# Substitutions in an antibody Fv against AlpA

The target is AlpA, a putative DNA-binding transcriptional regulator from Actinomycetes; the sequence may cover just one domain. The site is mostly helical, with aromatic side chains and some adjoining loop.

Target: MAAATKSRPRPGYANTDQAAAYLGVAKQTLANWRSTGRGPKFSRRGRVVRYRWADLDAWMAGEQR

Starting Fv: VH: QVQLVQSGSELKKPGASVKVSCKASEYTSKYYVINWVKQAPGQGFEWMGWIFTYIGTPTYAQGFTGRFVFSLDTSVSTAYLQISSLKAEDTATYYCANRKESYFQYWGQGTTVTVSS VL: DVVMTQTPPSLPVNPGEPASISCRSSQSLLGSDGITTLHWYLQKPGQSPQLLIYKVSNRASGVPDRFSGSGSGTDFTLKISWVEAEDVGVYFCSQFRLSRSTFGGGTKLEIK

Structure prediction before any mutation:
Amino acid sequence: MAAATKSRPRPGYANTDQAAAYLGVAKQTLANWRSTGRGPKFSRRGRVVRYRWADLDAWMAGEQR
Amino acid sequence: QVQLVQSGSELKKPGASVKVSCKASEYTSKYYVINWVKQAPGQGFEWMGWIFTYIGTPTYAQGFTGRFVFSLDTSVSTAYLQISSLKAEDTATYYCANRKESYFQYWGQGTTVTVSS
Amino acid sequence: DVVMTQTPPSLPVNPGEPASISCRSSQSLLGSDGITTLHWYLQKPGQSPQLLIYKVSNRASGVPDRFSGSGSGTDFTLKISWVEAEDVGVYFCSQFRLSRSTFGGGTKLEIK
């Protein structure tokens, strides 16, 4: 959500670039994970790949084990 | 090359607040992750957390979830660290740094906050 | 959080001699992507930190090839094949796992 100064509301979905930056991995890492059934949950709507921010957080929580 | 320019050092009394700015001089990517790092005098670094320039919700390290607030003003490419209810142990140099993937590629020059009576 | 243990805390070295700094993590730093997120920084006297080595062994731009990094899993080493006067400062390792970072305690490199 917005911080104390001007910032945009968090969108419901991240694109691949935003998800890669958020997780601290290369964009190609996310692409490879999608094709091999690994990594965070994603959705596909046509050609567009999207990640829910909550699913990125959940994936990181699962990786702690 | 990104330059991160921080606001000037500050002398504060206990109980006051301080707001440190960190301005990026150039955009070479639409996505910046700005981290904040504390270095107390003569000591090493404590990672305080980060804020993603396109997300309004920051992430805080354990120990920095109370009096510390990260924020953004994207219209002037500036990140902020605000510390409220300043204590003597807040005396430190505070750095901002951009994260590329997993590492801190460029660092600001640091802002020294001194909290004394 | 992942604990980073760095040795030695102080490293006096004669000019021209090699130096070696060890960094150990409490957990493996190997990610699911096959990338090990161990990095080294140098803070020269009176300066802000600068990136030295990223992802174990990759030299940052402008870093001389006498600096090298190695290691895997939980054990990592920064080596300087010969120390020069401008190398003095505090060397820090850091880790990045699951969008969180921690730093080693630092190694102060000094000229004898």

All structures here are models, and every verdict on binding comes from calculation, not experiment. Numbering runs sequentially along each chain. Antibody residues carry VH or VL, and bare residues belong to AlpA. Each candidate is compared with the template, the best design so far.

## VH F to Y at position 52, I to D at 55; VL S to V at 32, L to M at 98

VH F52 rests against Q18, A21 and W53, and VH I55 against Y22 and W53. VL S32 touches W33 and hydrogen-bonds to E63, while VL L98 meets E63 and Q64.

Computed binding goes down. The Fv shifts, and VH D55 trades its aromatic neighbours for a hydrogen bond to Q18. VL V32 reaches W59 and R38 but cannot keep serine's bond to E63. Either loss could contribute.

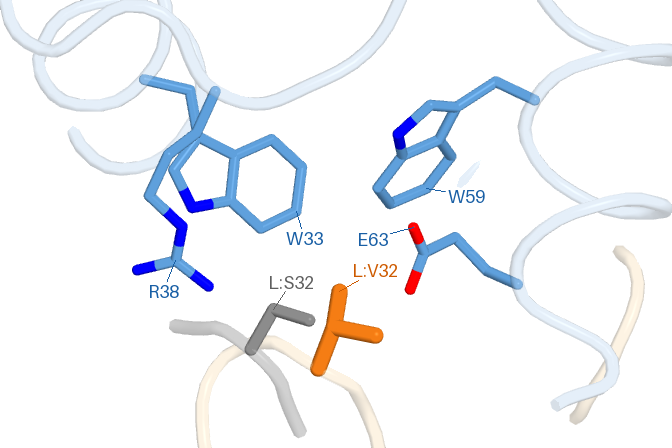
VL S to V at position 32 near W33, R38, W59 and E63, with old side chains gray, new ones orange and the target blue. The close-ups each come from a single predicted structure, whose polar contacts are dashed; a bond that most other predictions lack is treated as absent in the text.

## VH F to S at position 52, G to T at 56, R to V at 99; VL D to Y at 33

VH F52 covers Q18, A21 and W53, and VH G56 grazes S7 and R8. VH R99 hydrogen-bonds to the A21 backbone; VL D33 contacts T29 and W33.

This is predicted to weaken binding greatly, and no reliable complex emerges. Removing both a ring and a hydrogen-bond donor is a plausible cause.

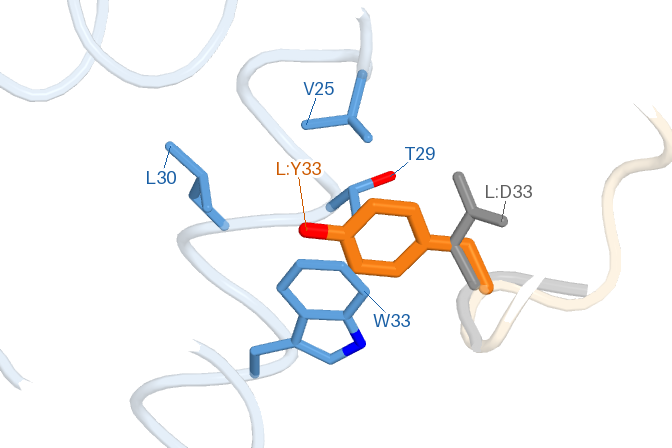
VL D to Y at position 33, overlaid on the template near T29 and W33.

## VL S to E at position 32, F to Y at 96, R to N at 97

VL S32 bonds to E63, VL F96 lies against G24, and VL R97 brushes E63.

Computed binding holds about level, so the template stays. VL E32 forms a salt bridge with R38, perhaps offsetting the contacts that VL positions 96 to 99 lose as the Fv moves.

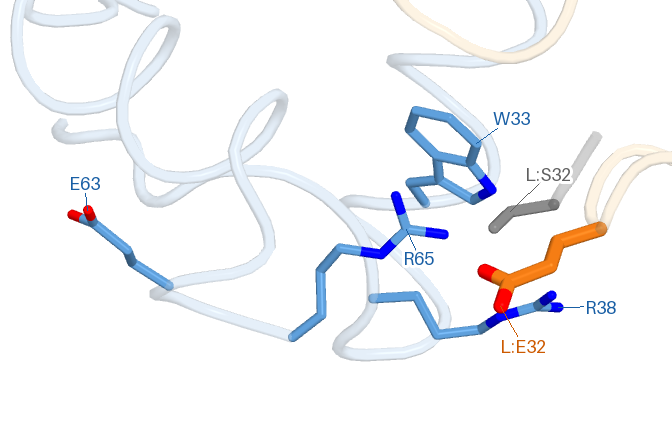
VL S to E at position 32 beside R38 and E63.

## VH T to L at position 57, R to I at 99, E to M at 101; VL S to Y at 32

VH T57 has no lasting contact, and VH E101 touches A26. VH R99 and VL S32 bond to A21 and E63, respectively.

The set is expected to hurt badly. Its placement is too uncertain to read, though isoleucine cannot supply arginine's hydrogen bond.

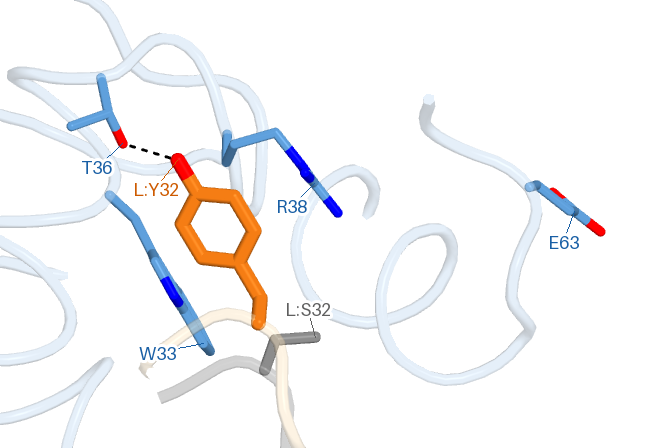
VL S to Y at position 32 near W33, R38 and E63.

## VH I to T at position 55, G to E at 56

VH I55 leans on Y22 and W53, while VH G56 skims S7 and R8.

The pair is predicted to strengthen binding and becomes the template. VH T55 keeps W53, and VH E56 finds no stable partner. The benefit may come from reseating the Fv, which brings VH Y32 onto Q18 and A21.

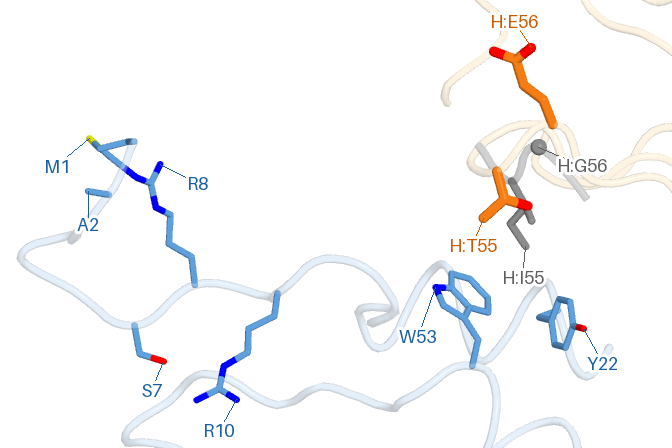
VH I to T at position 55 and G to E at 56, with R8, Y22 and W53.

## VH Y to M at position 32, F to L at 52, S to G at 102

VH Y32 covers D17, Q18 and A21; VH F52 spans Q18, A21, Y22 and W53. VH S102 grazes G24.

Computed binding drops sharply, without a dependable pose. Flexible aliphatic chains may be poor stand-ins for two flat rings.

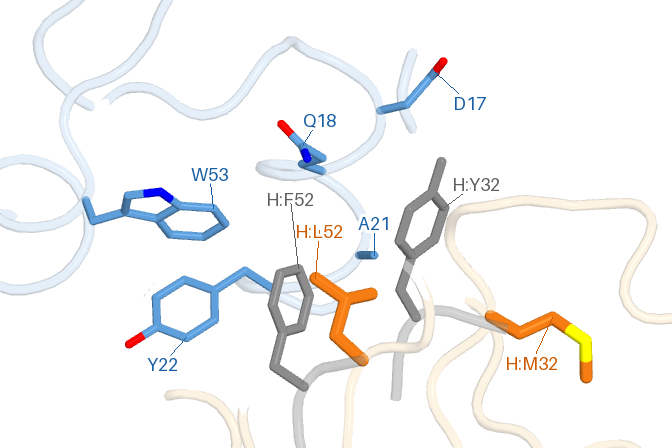
VH Y to M at position 32 and F to L at 52, near Q18, A21 and W53.

## VH Y to W at position 32, E to R at 101

VH Y32 sits on D17, Q18 and A21, and VH E101 on A26.

Binding is predicted to weaken greatly. VH R101 still reaches A26, but VH W32 disengages and VH V33 loses A21. Lost packing or the charge reversal could be responsible.

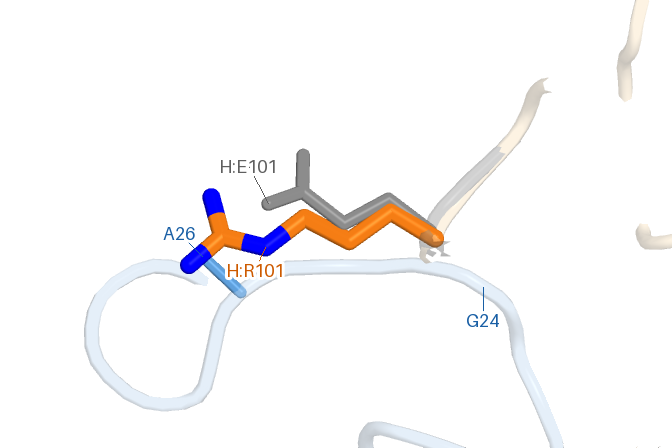
VH E to R at position 101 beside G24 and A26.

## VH Y to F at position 32, V to L at 33, Y to A at 54, S to A at 102

VH Y32 and VH V33 share A21, VH Y54 contacts Q18 and W53, and VH S102 brushes G24.

These substitutions are expected to hurt considerably. VH F32 disengages, VL F96 leaves G24, and VH A54 loses W53, probably because a methyl group cannot reach as far as a ring.

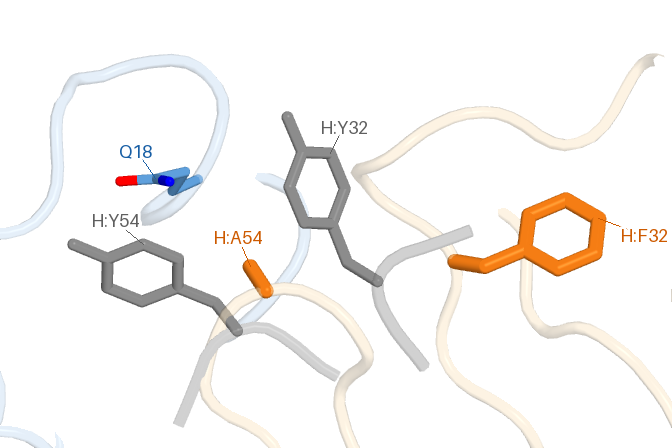
VH Y to A at position 54 and Y to F at 32, with Q18.

## VH F to A at position 52, R to Y at 99

VH F52 lies across Q18, A21, Y22 and W53; VH R99 bonds to the A21 and Y22 backbone.

Computed binding falls steeply, and no trustworthy pose remains. Alanine probably leaves a gap, and tyrosine lacks arginine's multiple donors for backbone carbonyls.

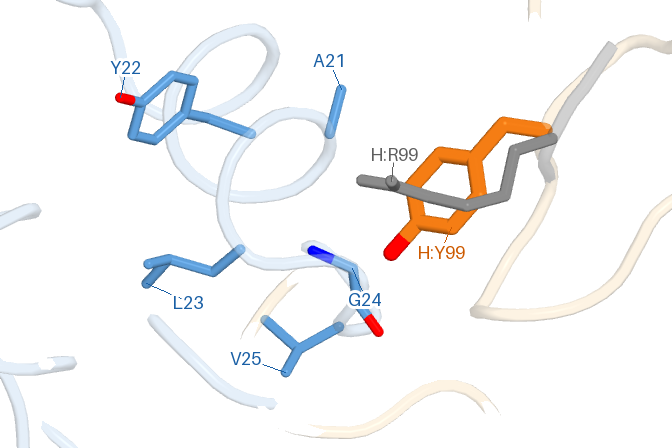
VH R to Y at position 99, overlaid on the template near A21 and Y22.

## VH E to Y at position 101; VL R to D at 97

VH E101 touches A26, and VL R97 only just reaches E63.

The pair is predicted to weaken binding. VH Y101 keeps A26, but the Fv shifts and VH Y32 and VH V33 leave A21. An aspartate near acidic E63 may also be unfavorable.

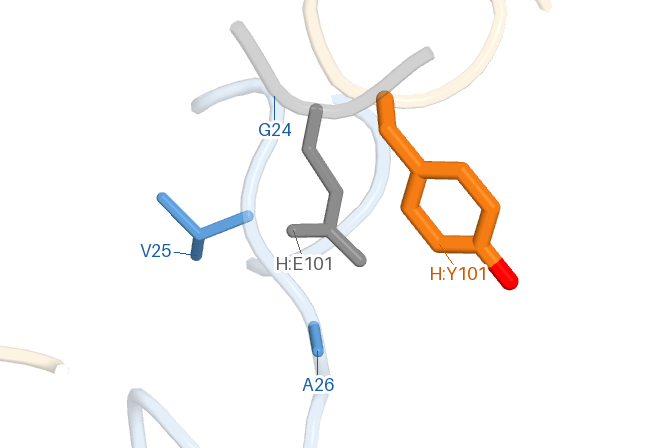
VH E to Y at position 101 near G24, V25 and A26.

## VH Y to L at position 32, T to Y at 55; VL S to R at 32, L to Q at 98

VH Y32 contacts D17, Q18 and A21, and VH T55 contacts W53. VL S32 bonds to R38 and E63, while VL L98 meets M60, E63 and Q64.

Computed binding declines. VL R32 forms a salt bridge with E63 and VH Y55 adds Y22, but VH L32 disengages and VL Q98 loses M60. Attractive new contacts apparently fail to compensate in the shifted pose.

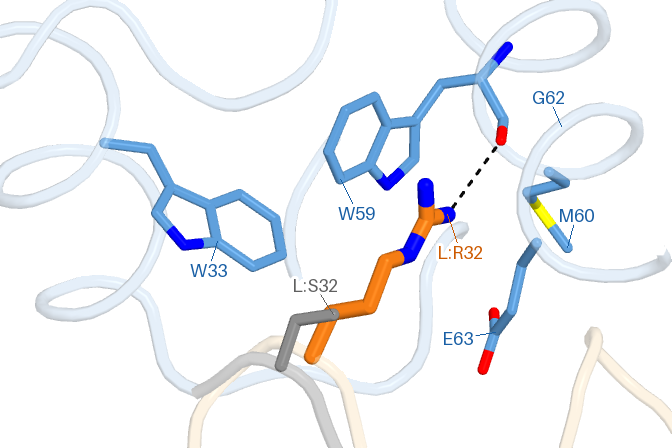
VL S to R at position 32 beside W59 and E63.

## VH Y to L at position 54, R to K at 99, S to D at 102; VL S to T at 99

VH Y54 rests on Q18 and W53, and VH S102 skims G24. VH R99 and VL S99 both bond to the Y22 backbone.

Predicted binding is much weaker, with no credible pose. Lysine's charge may not replace arginine's bonding geometry, although the other substitutions confound this.

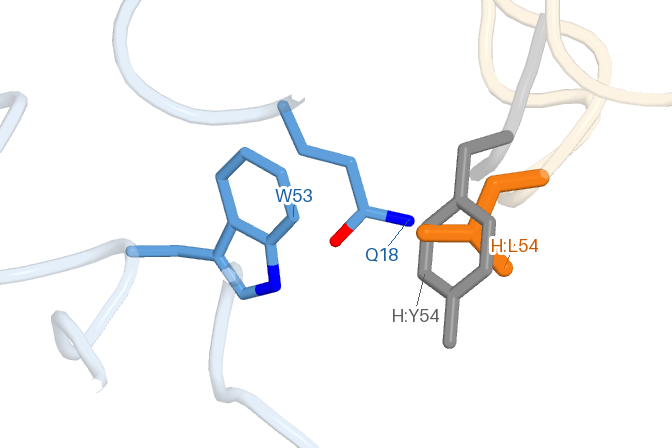
VH Y to L at position 54, overlaid on the template near Q18 and W53.

## VL T to S at position 37, L to G at 98, S to G at 99

VL T37 has no regular partner. VL L98 touches M60, E63 and Q64, and VL S99 bonds to the Y22 backbone.

This is expected to help, and all three substitutions enter the template. The VL G98 backbone bonds to Q64, VL R100 reaches Q64, and VH W50 gains M60, though VH Y32 leaves Q18 and A21. Glycines may let the loop settle more comfortably against the helix.

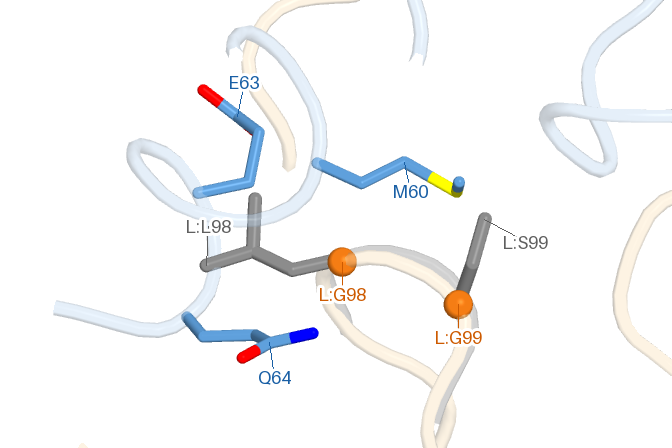
VL L to G at position 98 and S to G at 99, with M60, E63 and Q64.

## VL D to L at position 33, G to F at 99

VL D33 lies against T29 and W33, while VL G99 grazes M60.

Computed binding goes down a long way. VL L33 moves to W59 and VL F99 contacts Y22 and M60. The added bulk may displace the Fv, since VH W50 loses M60, VH R99 loses A21 and VL F96 loses G24.

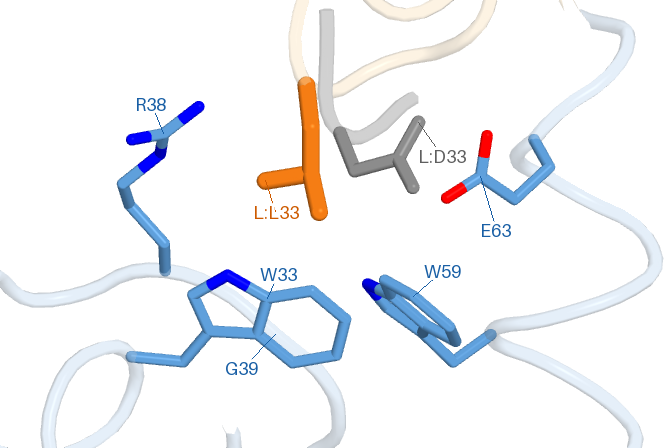
VL D to L at position 33 near W33 and W59.

## VH F to V at position 52, E to R at 56; VL F to L at 96, G to R at 98

VH F52 covers Q18, A21, Y22 and W53, and VH E56 has no fixed partner. VL F96 touches G24; VL G98 bonds to Q64.

A large loss of binding is predicted, and the pose is unresolved. Losing two rings is one possible explanation.

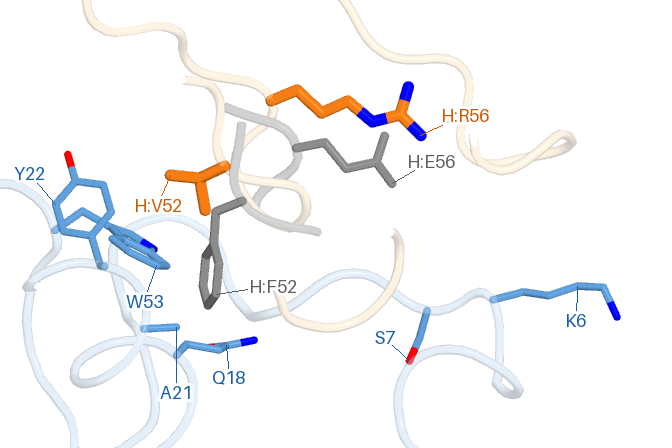
VH F to V at position 52 and E to R at 56, near Y22 and W53.

## VH Y to D at position 31, Y to A at 32, F to L at 104; VL I to V at 35

VH Y31 touches and hydrogen-bonds to Q18. VH Y32 and VH F104 make no persistent contact here, and VL I35 brushes T29.

Computed binding goes up, making this the template. VH D31 still touches Q18 and VL F96 gains L23, while VH F52 loses A21. These contacts do not clearly explain the gain.

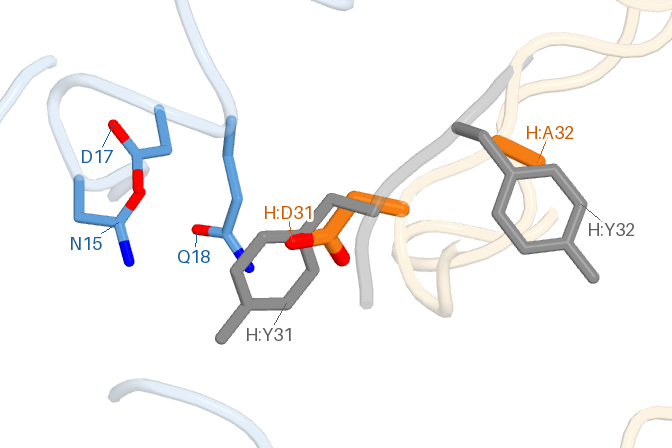
VH Y to D at position 31 and Y to A at 32, with D17 and Q18.

## VH V to L at position 33; VL D to E at 33, F to M at 96, G to A at 98

VH V33 meets A21, VL D33 meets T29 and W33, and VL F96 covers L23 and G24. VL G98 bonds to Q64.

The combination is expected to hurt. VH L33 and VL A98 keep their partners, but VL M96 disengages and VH W50 loses M60. The longer VL E33 approaches E63, where like charges probably repel.

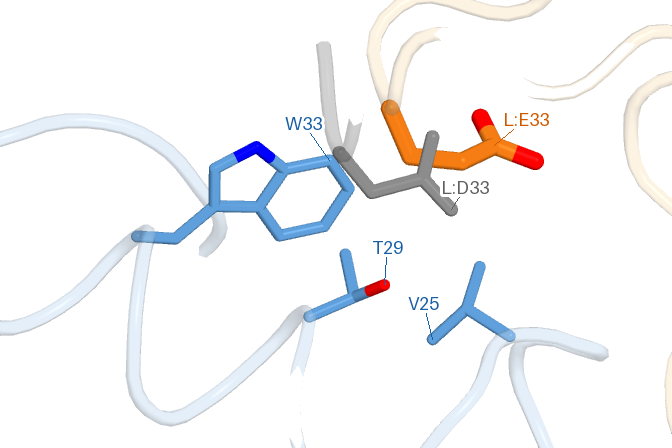
VL D to E at position 33 beside V25, T29 and W33.

## VH K to D at position 30, P to T at 58; VL S to A at 32

Neither VH K30 nor VH P58 holds a contact, while VL S32 bonds to R38 and E63.

Computed binding is essentially unchanged, and the template stays. VL A32 exchanges those bonds for packing on W59, suggesting that they are replaceable.

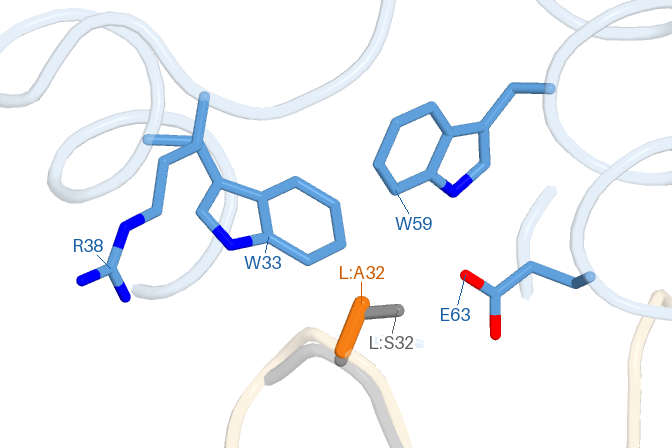
VL S to A at position 32 near R38, W59 and E63.

## The resulting design and what the predictions favor

The best design is the template completed by the substitutions at VH positions 31, 32 and 104 and VL position 35. It also carries VH T55 and VH E56, plus VL S37, VL G98 and VL G99. Its modelled interface is confident, and its predicted binding is far stronger than the starting Fv's.

Final Fv: VH: QVQLVQSGSELKKPGASVKVSCKASEYTSKDAVINWVKQAPGQGFEWMGWIFTYTETPTYAQGFTGRFVFSLDTSVSTAYLQISSLKAEDTATYYCANRKESYLQYWGQGTTVTVSS VL: DVVMTQTPPSLPVNPGEPASISCRSSQSLLGSDGVTSLHWYLQKPGQSPQLLIYKVSNRASGVPDRFSGSGSGTDFTLKISWVEAEDVGVYFCSQFRGGRSTFGGGTKLEIK

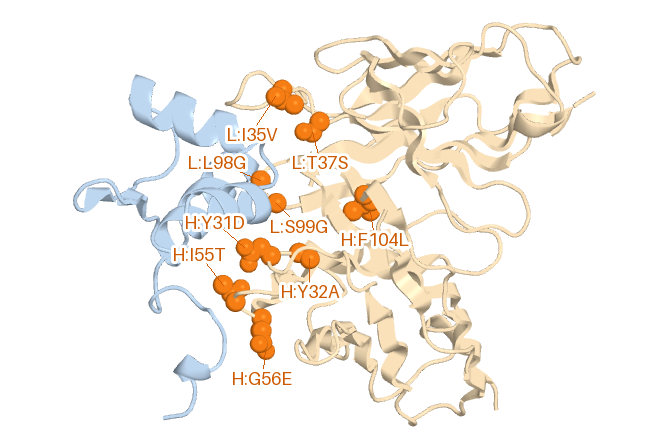
The final complex, with AlpA pale blue, the Fv pale orange and substituted side chains as orange spheres.

Every candidate combines substitutions, so individual preferences are inferences. The predictions favor aromatic cover for Q18, Y22, W53 and M60, supplied by VH W50, VH F52 and VH Y54, with VL F96 over L23 and G24. They also favor VH R99 bonding to the A21 and Y22 backbone. No candidate that replaces this arginine, or removes the ring at VH position 52, yields a convincing pose.

Around that core, smaller side chains fare well: alanine at VH position 32, threonine at VH position 55, and glycines at VL positions 98 and 99 near M60 and Q64. VL position 32 tolerates serine, alanine or glutamate in the combinations tried. The models favor keeping VH E101 by A26 and VL D33 by T29 and W33. They argue against stripping the central rings, crowding the VL glycines, or bringing extra negative charge close to E63.